Student: Which surface of the target does this binder cover? The target is a GIY-YIG domain-containing protein from Bacteria, and the binder is a minibinder of 84 residues.
Target sequence: MASKKKLTIQTSKRYAIKITRSAFKADRLVYVAVANAKLKYPHGKSRIVYIGTTKAGARRIASSAAYRAPELLGLYGVKDLSFYIITCSTRQAVKTWQKLESGLILSFKYLYGEPPKCNKKGKNQKWKDELEYFTRNRLEAIIKHYS
Starting binder sequence: GYELIERGRELFEFVGEELEASKEPLDEDDVDMIVNLLEFLVLANIEASPASEEEKAELKAMARELAARKREEDYRIVREKAAQ

Folding the sequences together gives this model.
């Protein structure tokens, strides 16, 4: 039996919050929240604080709060959060964005020893079928790119 | 110091207002994501501040209590909207 083709992944190069607030149109997004400073994790340091999907309304609220946070927090340490959009190709009858989210969280756990700081439910998450859709190397490369 | 707690409270109040105004049916998982991010930002800035370790511990306890109280308030908001 031939193996299934892997899905493609696209990443943004710029702050998605500023750009997407005026041009937002996708509901099937994974985003990565990145601090302006590296954070301590068991196996290294990373700027990543959260990887997730959300409903459009929750994303709007999170984006609005993140837009205000730099003014509040500009005195010390972590001064801002940047949200980057990650998407992937689709496949009929598959919630591919959920597979991507899970795969990225699990890859982060592998590389850094625990889930991102704001992914509190990720401690007990285990691989299921995510690697049927995405290569391990591609997922790890995305995580390293944003760390 | 205590200024970071007041600024954090302002962000949590803003979120409550946005949750109340939202037309999309949000749930407790959505609240958790938003509150966890704000709590993280406040805690990280307390840790990086020049305060003593004793003051940092006190401020962090205050920030965690604030986040816990606002999480429960925001759960109530989304539950009440879901019941309509």
């Amino acid at each position: 039996m031939a193996s299934k083709k892997k899905l493609t992944i696209q990443t943004s190069k710029r702050y998605a919050i500023k750009i997407t607030r005026s041009a937002f149109k996708a509901d099937r997004l994974v985003y990565v929240a990145v601090a302006n400073a590296k954070l301590k994790y068991p196996h290294g340091k990373s700027r990543i604080v959260y990887i997730g999907t959300t409903k459009a309304g929750a994303r709007r609220i999170a984006s609005s709060a993140a837009y205000r946070a730099p003014e509040l927090l500009g005195l010390y340490g972590v001064k801002d959060l940047s949200f980057y959009i990650i998407t992937c190709s689709t496949r009929q009858a598959v919630k591919t964005w959920q597979k991507l989210e899970s795969g990225l969280i699990l890859s982060f756990k592998y590389l850094y020893g625990e889930p991102p700081k704001c992914n509190k439910k990720g401690k007990n998450q285990k691989w299921k079928d995510e690697l049927e859709y995405f290569t391990r190397n591609r997922l790890e490369a995305i995580i390293k790119h944003y760390s | 110091g205590y200024e970071l707690i007041e600024r954090g409270r302002e962000l949590f109040e803003f979120v409550g207002e946005e949750l109340e105004a939202s037309k999309e049916p949000l749930d407790e998982d959505d609240v958790d994501m938003i509150v966890n991010l704000l709590e993280f930002l406040v805690l990280a800035n307390i840790e990086a501040s020049p305060a003593s370790e004793e003051e940092k511990a006190e401020l962090k306890a205050m920030a965690r209590e604030l986040a816990a109280r606002k999480r429960e308030e925001d759960y109530r908001i989304v539950r009440e909207k879901a019941a309509q």

Tutor: Mostly a greasy helical face. Ile61, Ala65, Leu72 and Leu73 of the target meet the binder's helix 1, while helix 2 runs past Ala58, Ala62 and Val78 to the strand residues Leu81 and Phe83. Lysines flank that face: Lys55 at one end, Lys120 and Lys121 at the other. Everything here, from the structures to any effect on binding, is a computer prediction and not a measurement. The starting design is our first incumbent, and each edit is made on the incumbent of the moment.

Student: First round, in the loop after helix 1: glutamate 24 to leucine. Glu24 packs against the target's Lys55 and hydrogen-bonds to the backbone of Gly57. What's the likely effect?

Tutor: Likely no real change in predicted binding, so the incumbent stays. Leu24 still rests on Gly57 but gives up Lys55 and the hydrogen bond. Perhaps its greasy contact makes up for the lost polar ones.

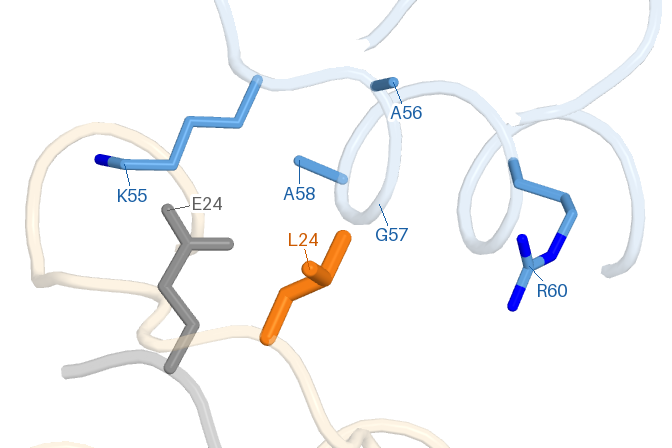
Glutamate 24 to leucine, with the old side chain in gray, the new one in orange and target residues including Lys55 and Gly57 in blue. Throughout, dashed lines are the polar contacts of just the one model drawn; the text follows the consensus of the predictions, so the two can differ.

Student: Next, three edits together: phenylalanine 14 to glutamate, asparagine 36 to glutamine and leucine 37 to glutamate. Phe14, on helix 1, lies against the target's Ser64, Ala65 and Arg68. On helix 2, Asn36 touches Lys120, and Leu37 covers Leu81, Phe83 and Cys118. Would the binder bind better or worse?

Tutor: Far worse, by the prediction, and the incumbent stays. The modelled pose is too uncertain to read new contacts from. A charged Glu37 probably suits greasy Leu81 and Phe83 badly, but the three edits can't be separated.

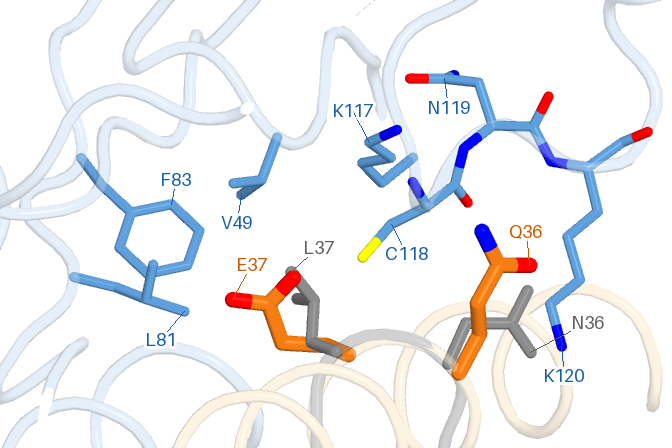
Leucine 37 to glutamate and asparagine 36 to glutamine, laid onto the earlier design's pose near target residues Leu81, Phe83, Cys118 and Lys120.

Student: Now phenylalanine 14 to alanine alone, at the same spot against Ser64, Ala65 and Arg68. Is binding to the target preserved?

Tutor: Yes, essentially preserved in the prediction, though the incumbent isn't replaced. Ala14 only grazes Arg68. The binder's Glu18 now forms a salt bridge with Arg68 and a hydrogen bond with Ser64, which may offset the lost aromatic contact.

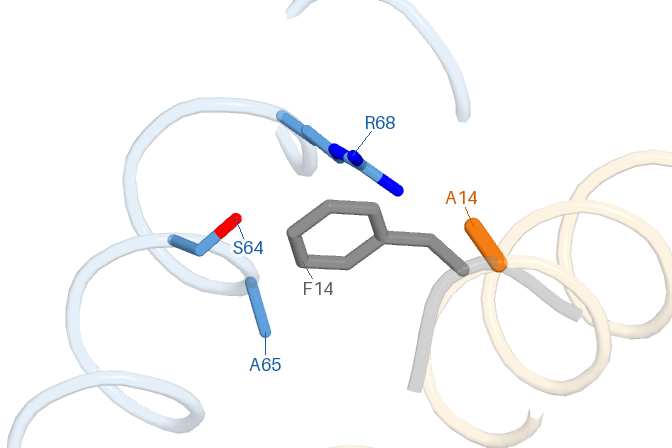
Phenylalanine 14 to alanine, beside target residues Ser64, Ala65 and Arg68.

Student: On helix 2, leucine 37 to isoleucine. Leu37 packs on the target's Leu81, Phe83 and Cys118. What's the likely effect?

Tutor: Likely a gain in binding, as modelled, so Ile37 is carried forward in a new incumbent. Its listed contact shrinks to Cys118, while the binder's Asn45 gains a hydrogen bond to the backbone of Tyr76. Isoleucine is as greasy as leucine, which explains tolerance better than it explains a gain.

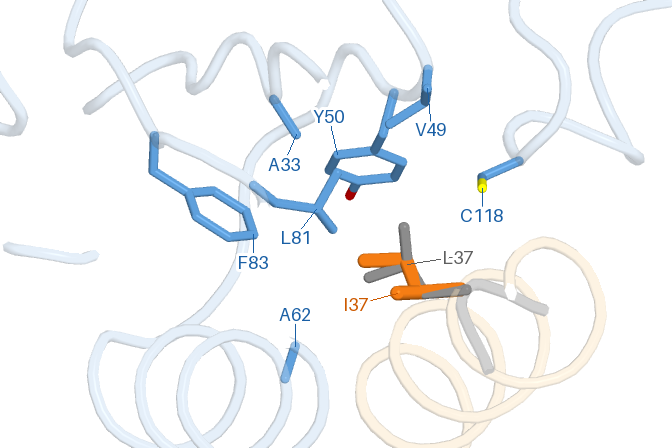
Leucine 37 to isoleucine, with target residues Leu81, Phe83 and Cys118 among those drawn.

Student: Three edits again: glutamate 18 to serine, leucine 38 to glutamate and leucine 41 to lysine. Glu18, on helix 1, packs on Ile61. On helix 2, Leu38 just brushes Ala65, and Leu41 sits on Ala66 and Val78. Would this bind better or worse?

Tutor: Far worse, according to the model, so the incumbent with Ile37 remains. No reliable pose comes out, so the new contacts are unknown. Putting charges at 38 and 41 beside alanines and a valine is a plausible problem, though no single edit can be blamed.

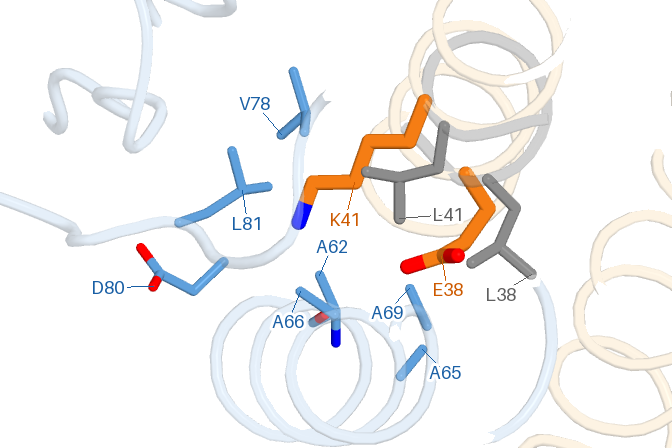
Leucine 41 to lysine and leucine 38 to glutamate, laid onto the earlier design's pose near target residues Ala65, Ala66 and Val78.

Student: In the loop, leucine 26 to valine. Leu26 packs on the target's Lys55 and Ala58. Is binding preserved?

Tutor: No, it's reduced in the prediction, and the incumbent stays. Val26 hardly reaches Ala58 and loses Lys55, although the binder's Glu24 now touches Gly57. Valine's shorter side chain probably fills the spot less well.

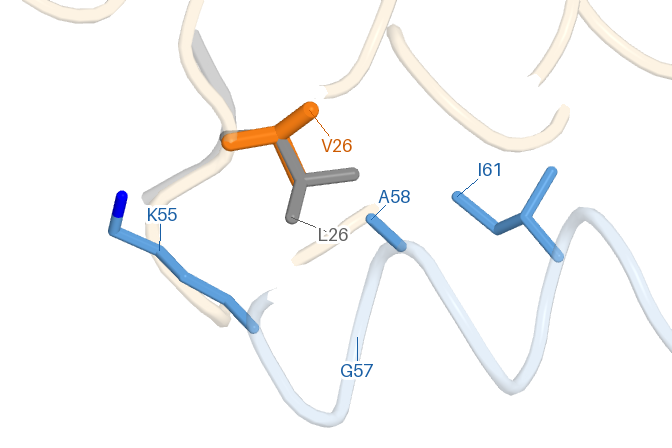
Leucine 26 to valine, beside target residues Lys55, Gly57, Ala58 and Ile61.

Student: Then leucine 26 to lysine, methionine 33 to lysine and leucine 41 to valine, all at once. Leu26 and Leu41 have the contacts already described, and Met33, on helix 2, nestles among the target's Tyr50, Thr54, Ala58 and Ala62. What's the likely effect?

Tutor: Likely a large loss in predicted binding, so no change of incumbent. The pose can't be trusted in detail. One likely strain is the pair of new positive charges, since position 26 lies close to the target's own Lys55, but the edits came as a group.

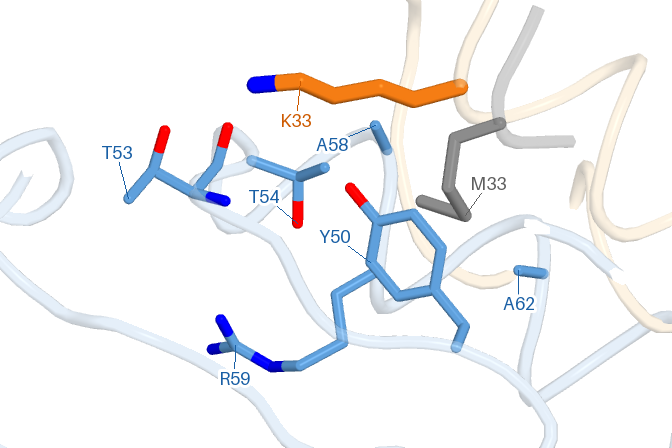
Methionine 33 to lysine, laid onto the earlier design's pose near target residues Tyr50, Thr54, Ala58 and Ala62.

Student: Back to position 37: isoleucine 37 to proline. Ile37 is packed on Cys118. Would the binder bind better or worse?

Tutor: Far worse, the prediction says, and Ile37 stays in the incumbent. Pro37 touches Leu81 instead, and other contacts shift: Val15 loses Ile61, and Met33 trades Ala58 for Phe83. Proline fits poorly inside a helix, so helix 2 is probably disturbed.

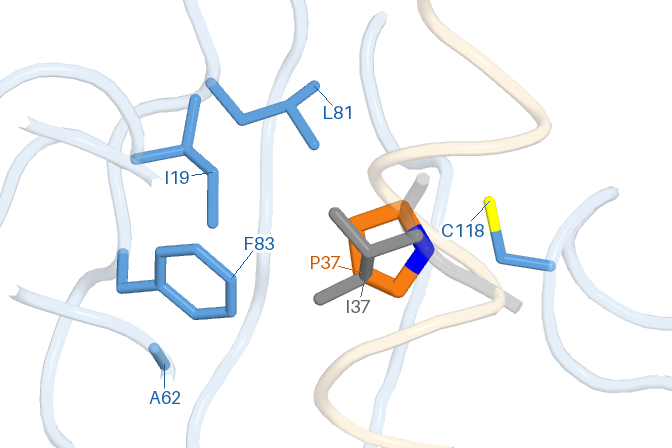
Isoleucine 37 to proline, with target residues Leu81, Phe83 and Cys118 among those drawn.

Student: Next door, asparagine 36 to leucine. Asn36's side chain hydrogen-bonds to the backbone of the target's Cys118 and packs on Cys118 and Lys120. Is binding preserved?

Tutor: No, it's strongly reduced in the model, so the incumbent holds. Leu36 still packs on both residues, but its side chain can't hydrogen-bond, which is the likeliest cost. Nearby, Asp32 picks up a salt bridge with Lys120 while Glu39 loses its own.

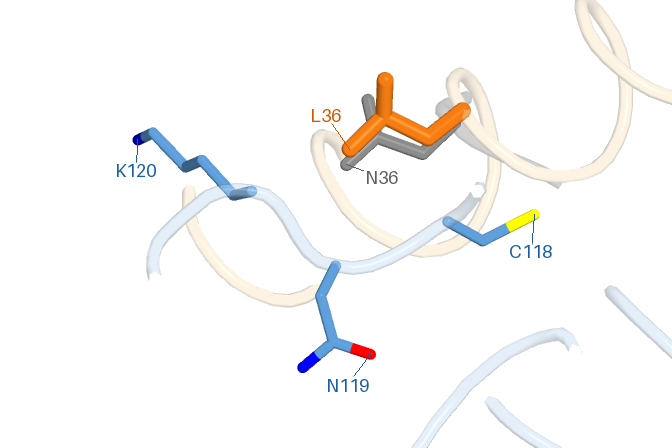
Asparagine 36 to leucine, beside target residues Cys118, Asn119 and Lys120.

Student: Another trio: leucine 38 to valine, alanine 44 to glutamine and lysine 70 to tyrosine. On helix 2, Leu38 and Ala44 only brush Ala65 and Val78 respectively. Lys70, on helix 3, has no steady contact with the target. What's the likely effect?

Tutor: Likely a gain in binding, as predicted, so all three edits go into a new incumbent alongside Ile37. Gln44 now packs on Val78, Val38 still just brushes Ala65, and Tyr70 has no steady target contact. The longer glutamine may help, but nothing here isolates it.

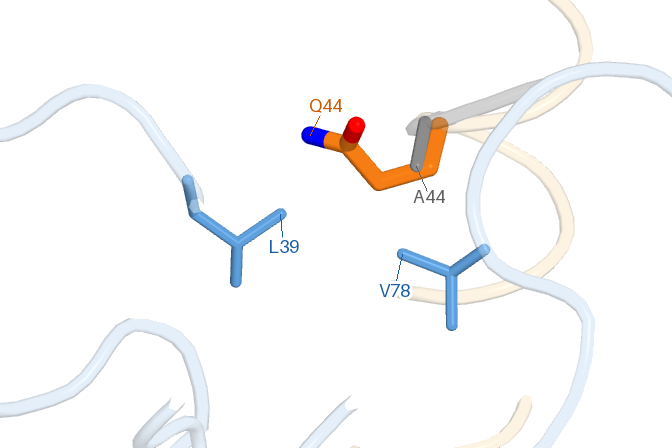
Alanine 44 to glutamine, beside target residues Leu39 and Val78.

Student: On that incumbent, leucine 4 to alanine, arginine 7 to glutamate and glutamate 39 to aspartate. On helix 1, Leu4 packs on the target's Leu73, and Arg7 on Leu72 and Leu73. Glu39, on helix 2, forms a salt bridge with Lys120. Better or worse?

Tutor: Worse, apparently, in the computed ranking, and the incumbent stays. Ala4 scarcely meets Leu73, Glu7 keeps both leucines, and Asp39 has no steady contact. Shorter side chains at 4 and 39 may simply fall short, but the shares can't be divided.

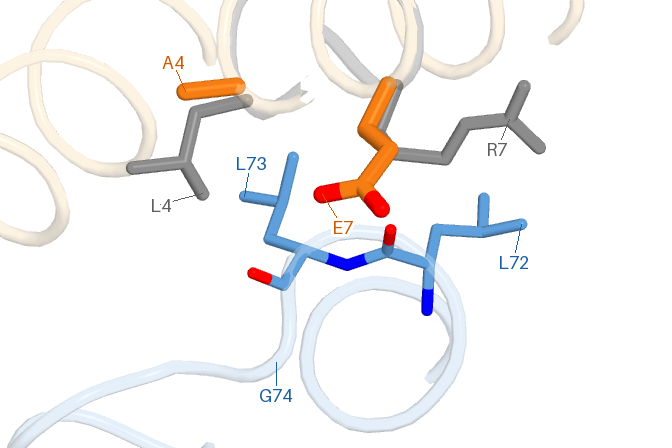
Arginine 7 to glutamate and leucine 4 to alanine, beside target residues Leu72, Leu73 and Gly74.

Student: Arginine 7 to leucine by itself, then, facing the same two target leucines. Is binding preserved?

Tutor: No, the prediction has it much reduced, so Arg7 remains. Leu7 packs on Leu72 and Leu73 just as before. Elsewhere Ile37 loses Phe83 and Val42 loses Leu73, but the contacts don't show why this edit should cost so much.

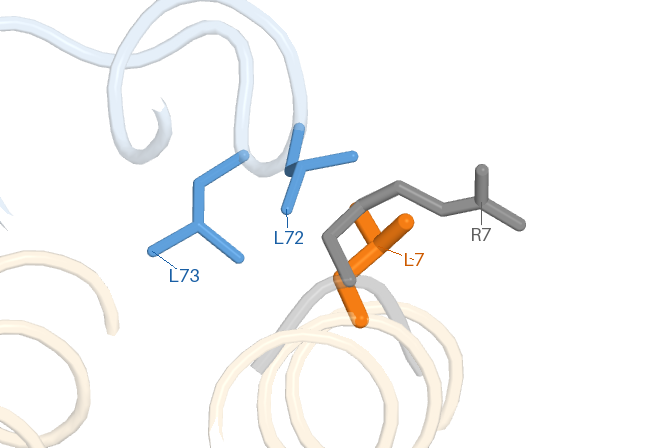
Arginine 7 to leucine, beside target residues Leu72 and Leu73.

Student: Position 37 once more: isoleucine 37 to leucine. In this incumbent Ile37 packs on Phe83 and Cys118. What's the likely effect?

Tutor: Likely a gain in binding, again only predicted, so Leu37 joins valine 38, glutamine 44 and tyrosine 70 in a new incumbent. Leu37 packs on Ala62 and Cys118, and Asn45 gains packing on Leu75 and a hydrogen bond to its backbone. Isoleucine was favored here earlier, so the preference may depend on the neighboring residues.

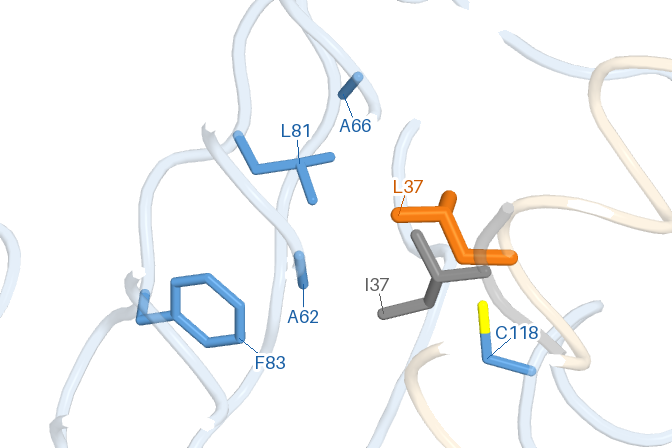
Isoleucine 37 to leucine, with target residues Ala62, Phe83 and Cys118 among those drawn.

Student: Now glutamate 10 to arginine, phenylalanine 14 to aspartate and glutamate 24 to arginine. Glu10 packs on the target's Leu72, Phe14 on Ser64, Ala65 and Arg68, and Glu24 on Lys55, with its hydrogen bond to Gly57's backbone. Better or worse?

Tutor: Far worse, in the model's view, and the incumbent is kept. Asp14 does form a salt bridge with Arg68, but Arg10 and Arg24 make only light contact. Adding positive charge near Lys55 and Arg68 may hurt, though the edits can't be told apart.

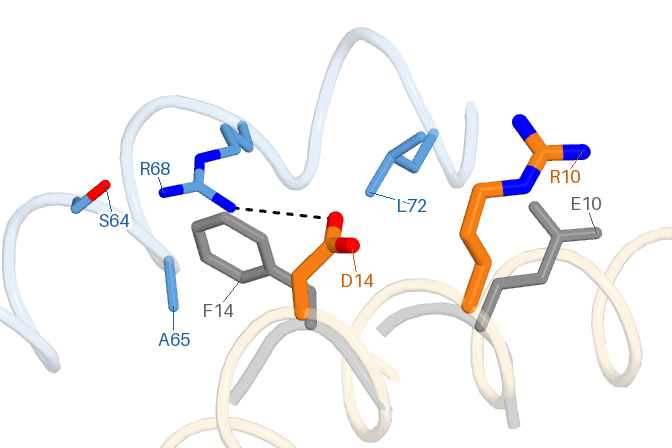
Phenylalanine 14 to aspartate and glutamate 10 to arginine, beside target residues Ser64, Ala65, Arg68 and Leu72.

Student: Glutamate 39 to tryptophan, where Glu39 holds its salt bridge with Lys120. Is binding preserved?

Tutor: No, it's heavily reduced in the prediction, so Glu39 stays. Trp39 finds no steady contact, and Glu24 and Leu26 both lose Lys55. Tryptophan has no negative charge to pair with Lys120, a likely part of the cost.

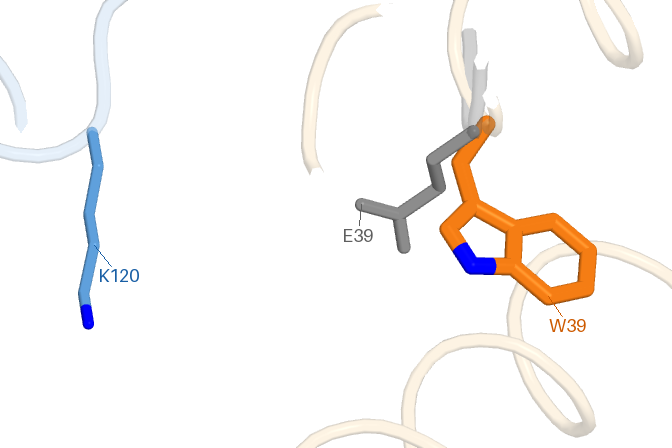
Glutamate 39 to tryptophan, beside target residue Lys120.

Student: Arginine 7 to tyrosine, again over Leu72 and Leu73. What's the likely effect?

Tutor: Likely a large loss of binding, by the same kind of prediction, and the incumbent stands. Tyr7 keeps both leucines, while farther off Asp32 loses its salt bridge with Lys121 and Leu41 loses Val78. As with Leu7, local packing doesn't account for the result.

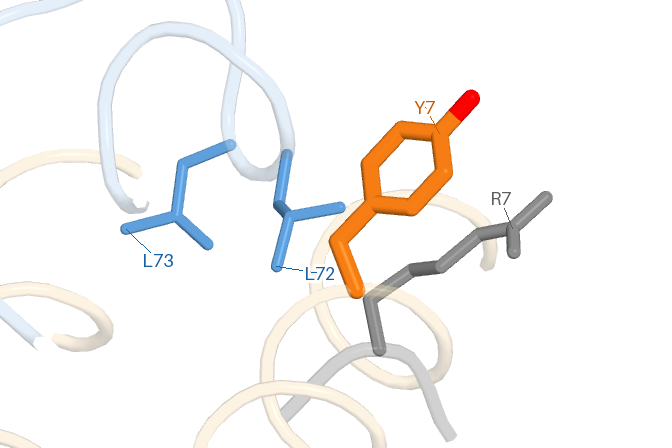
Arginine 7 to tyrosine, beside target residues Leu72 and Leu73.

Student: At the start of helix 2, aspartate 29 to asparagine. Asp29 barely meets Lys121 in this incumbent. Better or worse?

Tutor: Neither; predicted binding should be similar, and the incumbent is unchanged. Asn29 has no steady target contact. The lost charge was doing little at Lys121, which probably explains the small effect.

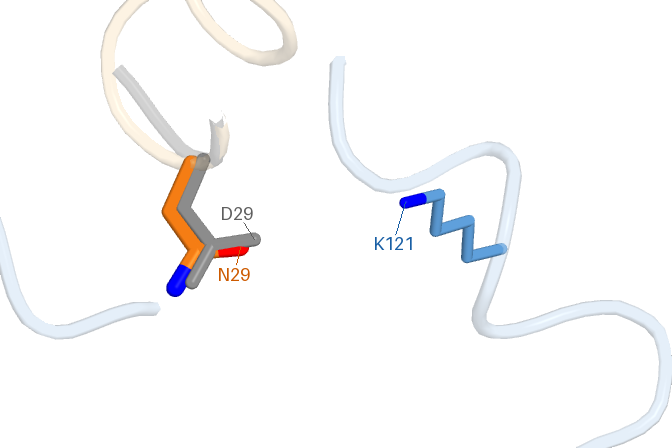
Aspartate 29 to asparagine, beside target residue Lys121.

Student: And leucine 19 to glutamate, on helix 1, where Leu19 packs on Ile61. Is binding preserved?

Tutor: No, it's far weaker in the prediction, and the incumbent stays. The pose is too unsure to list contacts. A charge facing greasy Ile61 is the likely trouble.

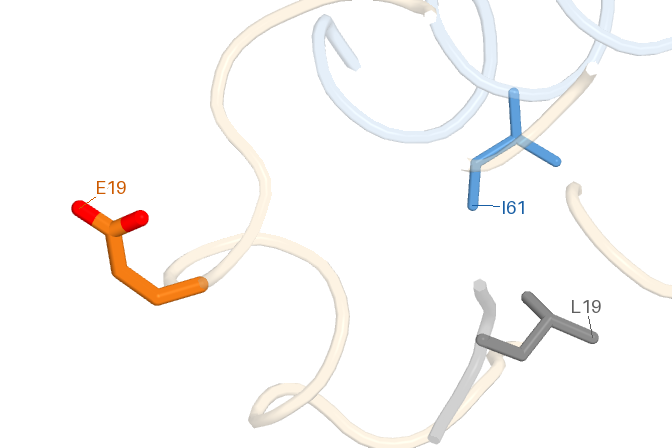
Leucine 19 to glutamate, laid onto the earlier design's pose beside target residue Ile61.

Student: So which design finishes best?

Tutor: The one with valine 38, glutamine 44 and tyrosine 70, and leucine back at 37. It is predicted to bind far better than the starting design, with a confidently modelled interface.
Final binder sequence: GYELIERGRELFEFVGEELEASKEPLDEDDVDMIVNLVEFLVLQNIEASPASEEEKAELKAMARELAARYREEDYRIVREKAAQ

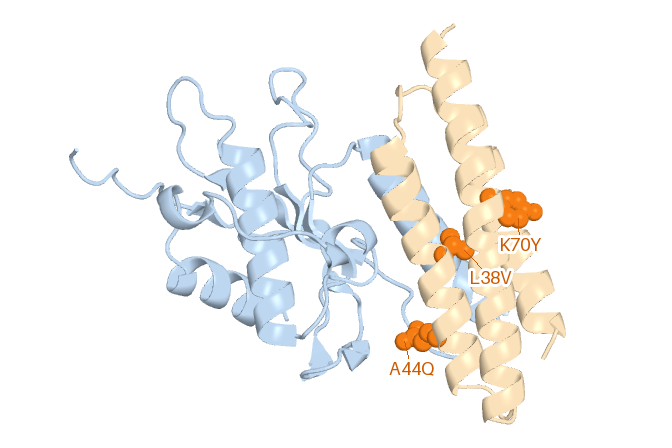
The whole final complex, with the target in pale blue, the binder in pale orange and the side chains that differ from the start as orange spheres.

Student: What does this target want from a binder?

Tutor: The predictions favor greasy side chains along the middle. Keep leucine at 19, facing Ile61, and at 26, where even valine is predicted to be worse. Position 37 takes leucine or isoleucine, but not proline, and glutamate there appeared only in a failing group. Around the rim, matched polarity counts: asparagine 36 for Cys118's backbone, and glutamate 39 for Lys120. Keep arginine 7 too, since leucine and tyrosine each cost a lot, even though the contacts don't say why.

Some positions are forgiving: 14 accepts alanine, 24 accepts leucine and 29 accepts asparagine. Avoid charges against the greasy face and extra positive charge near the target's lysines and Arg68, though much of that advice rests on grouped edits. Leu4, Met33 and Leu41 were changed only in groups, so their own weight is unknown, as is the split of credit among valine 38, glutamine 44 and tyrosine 70.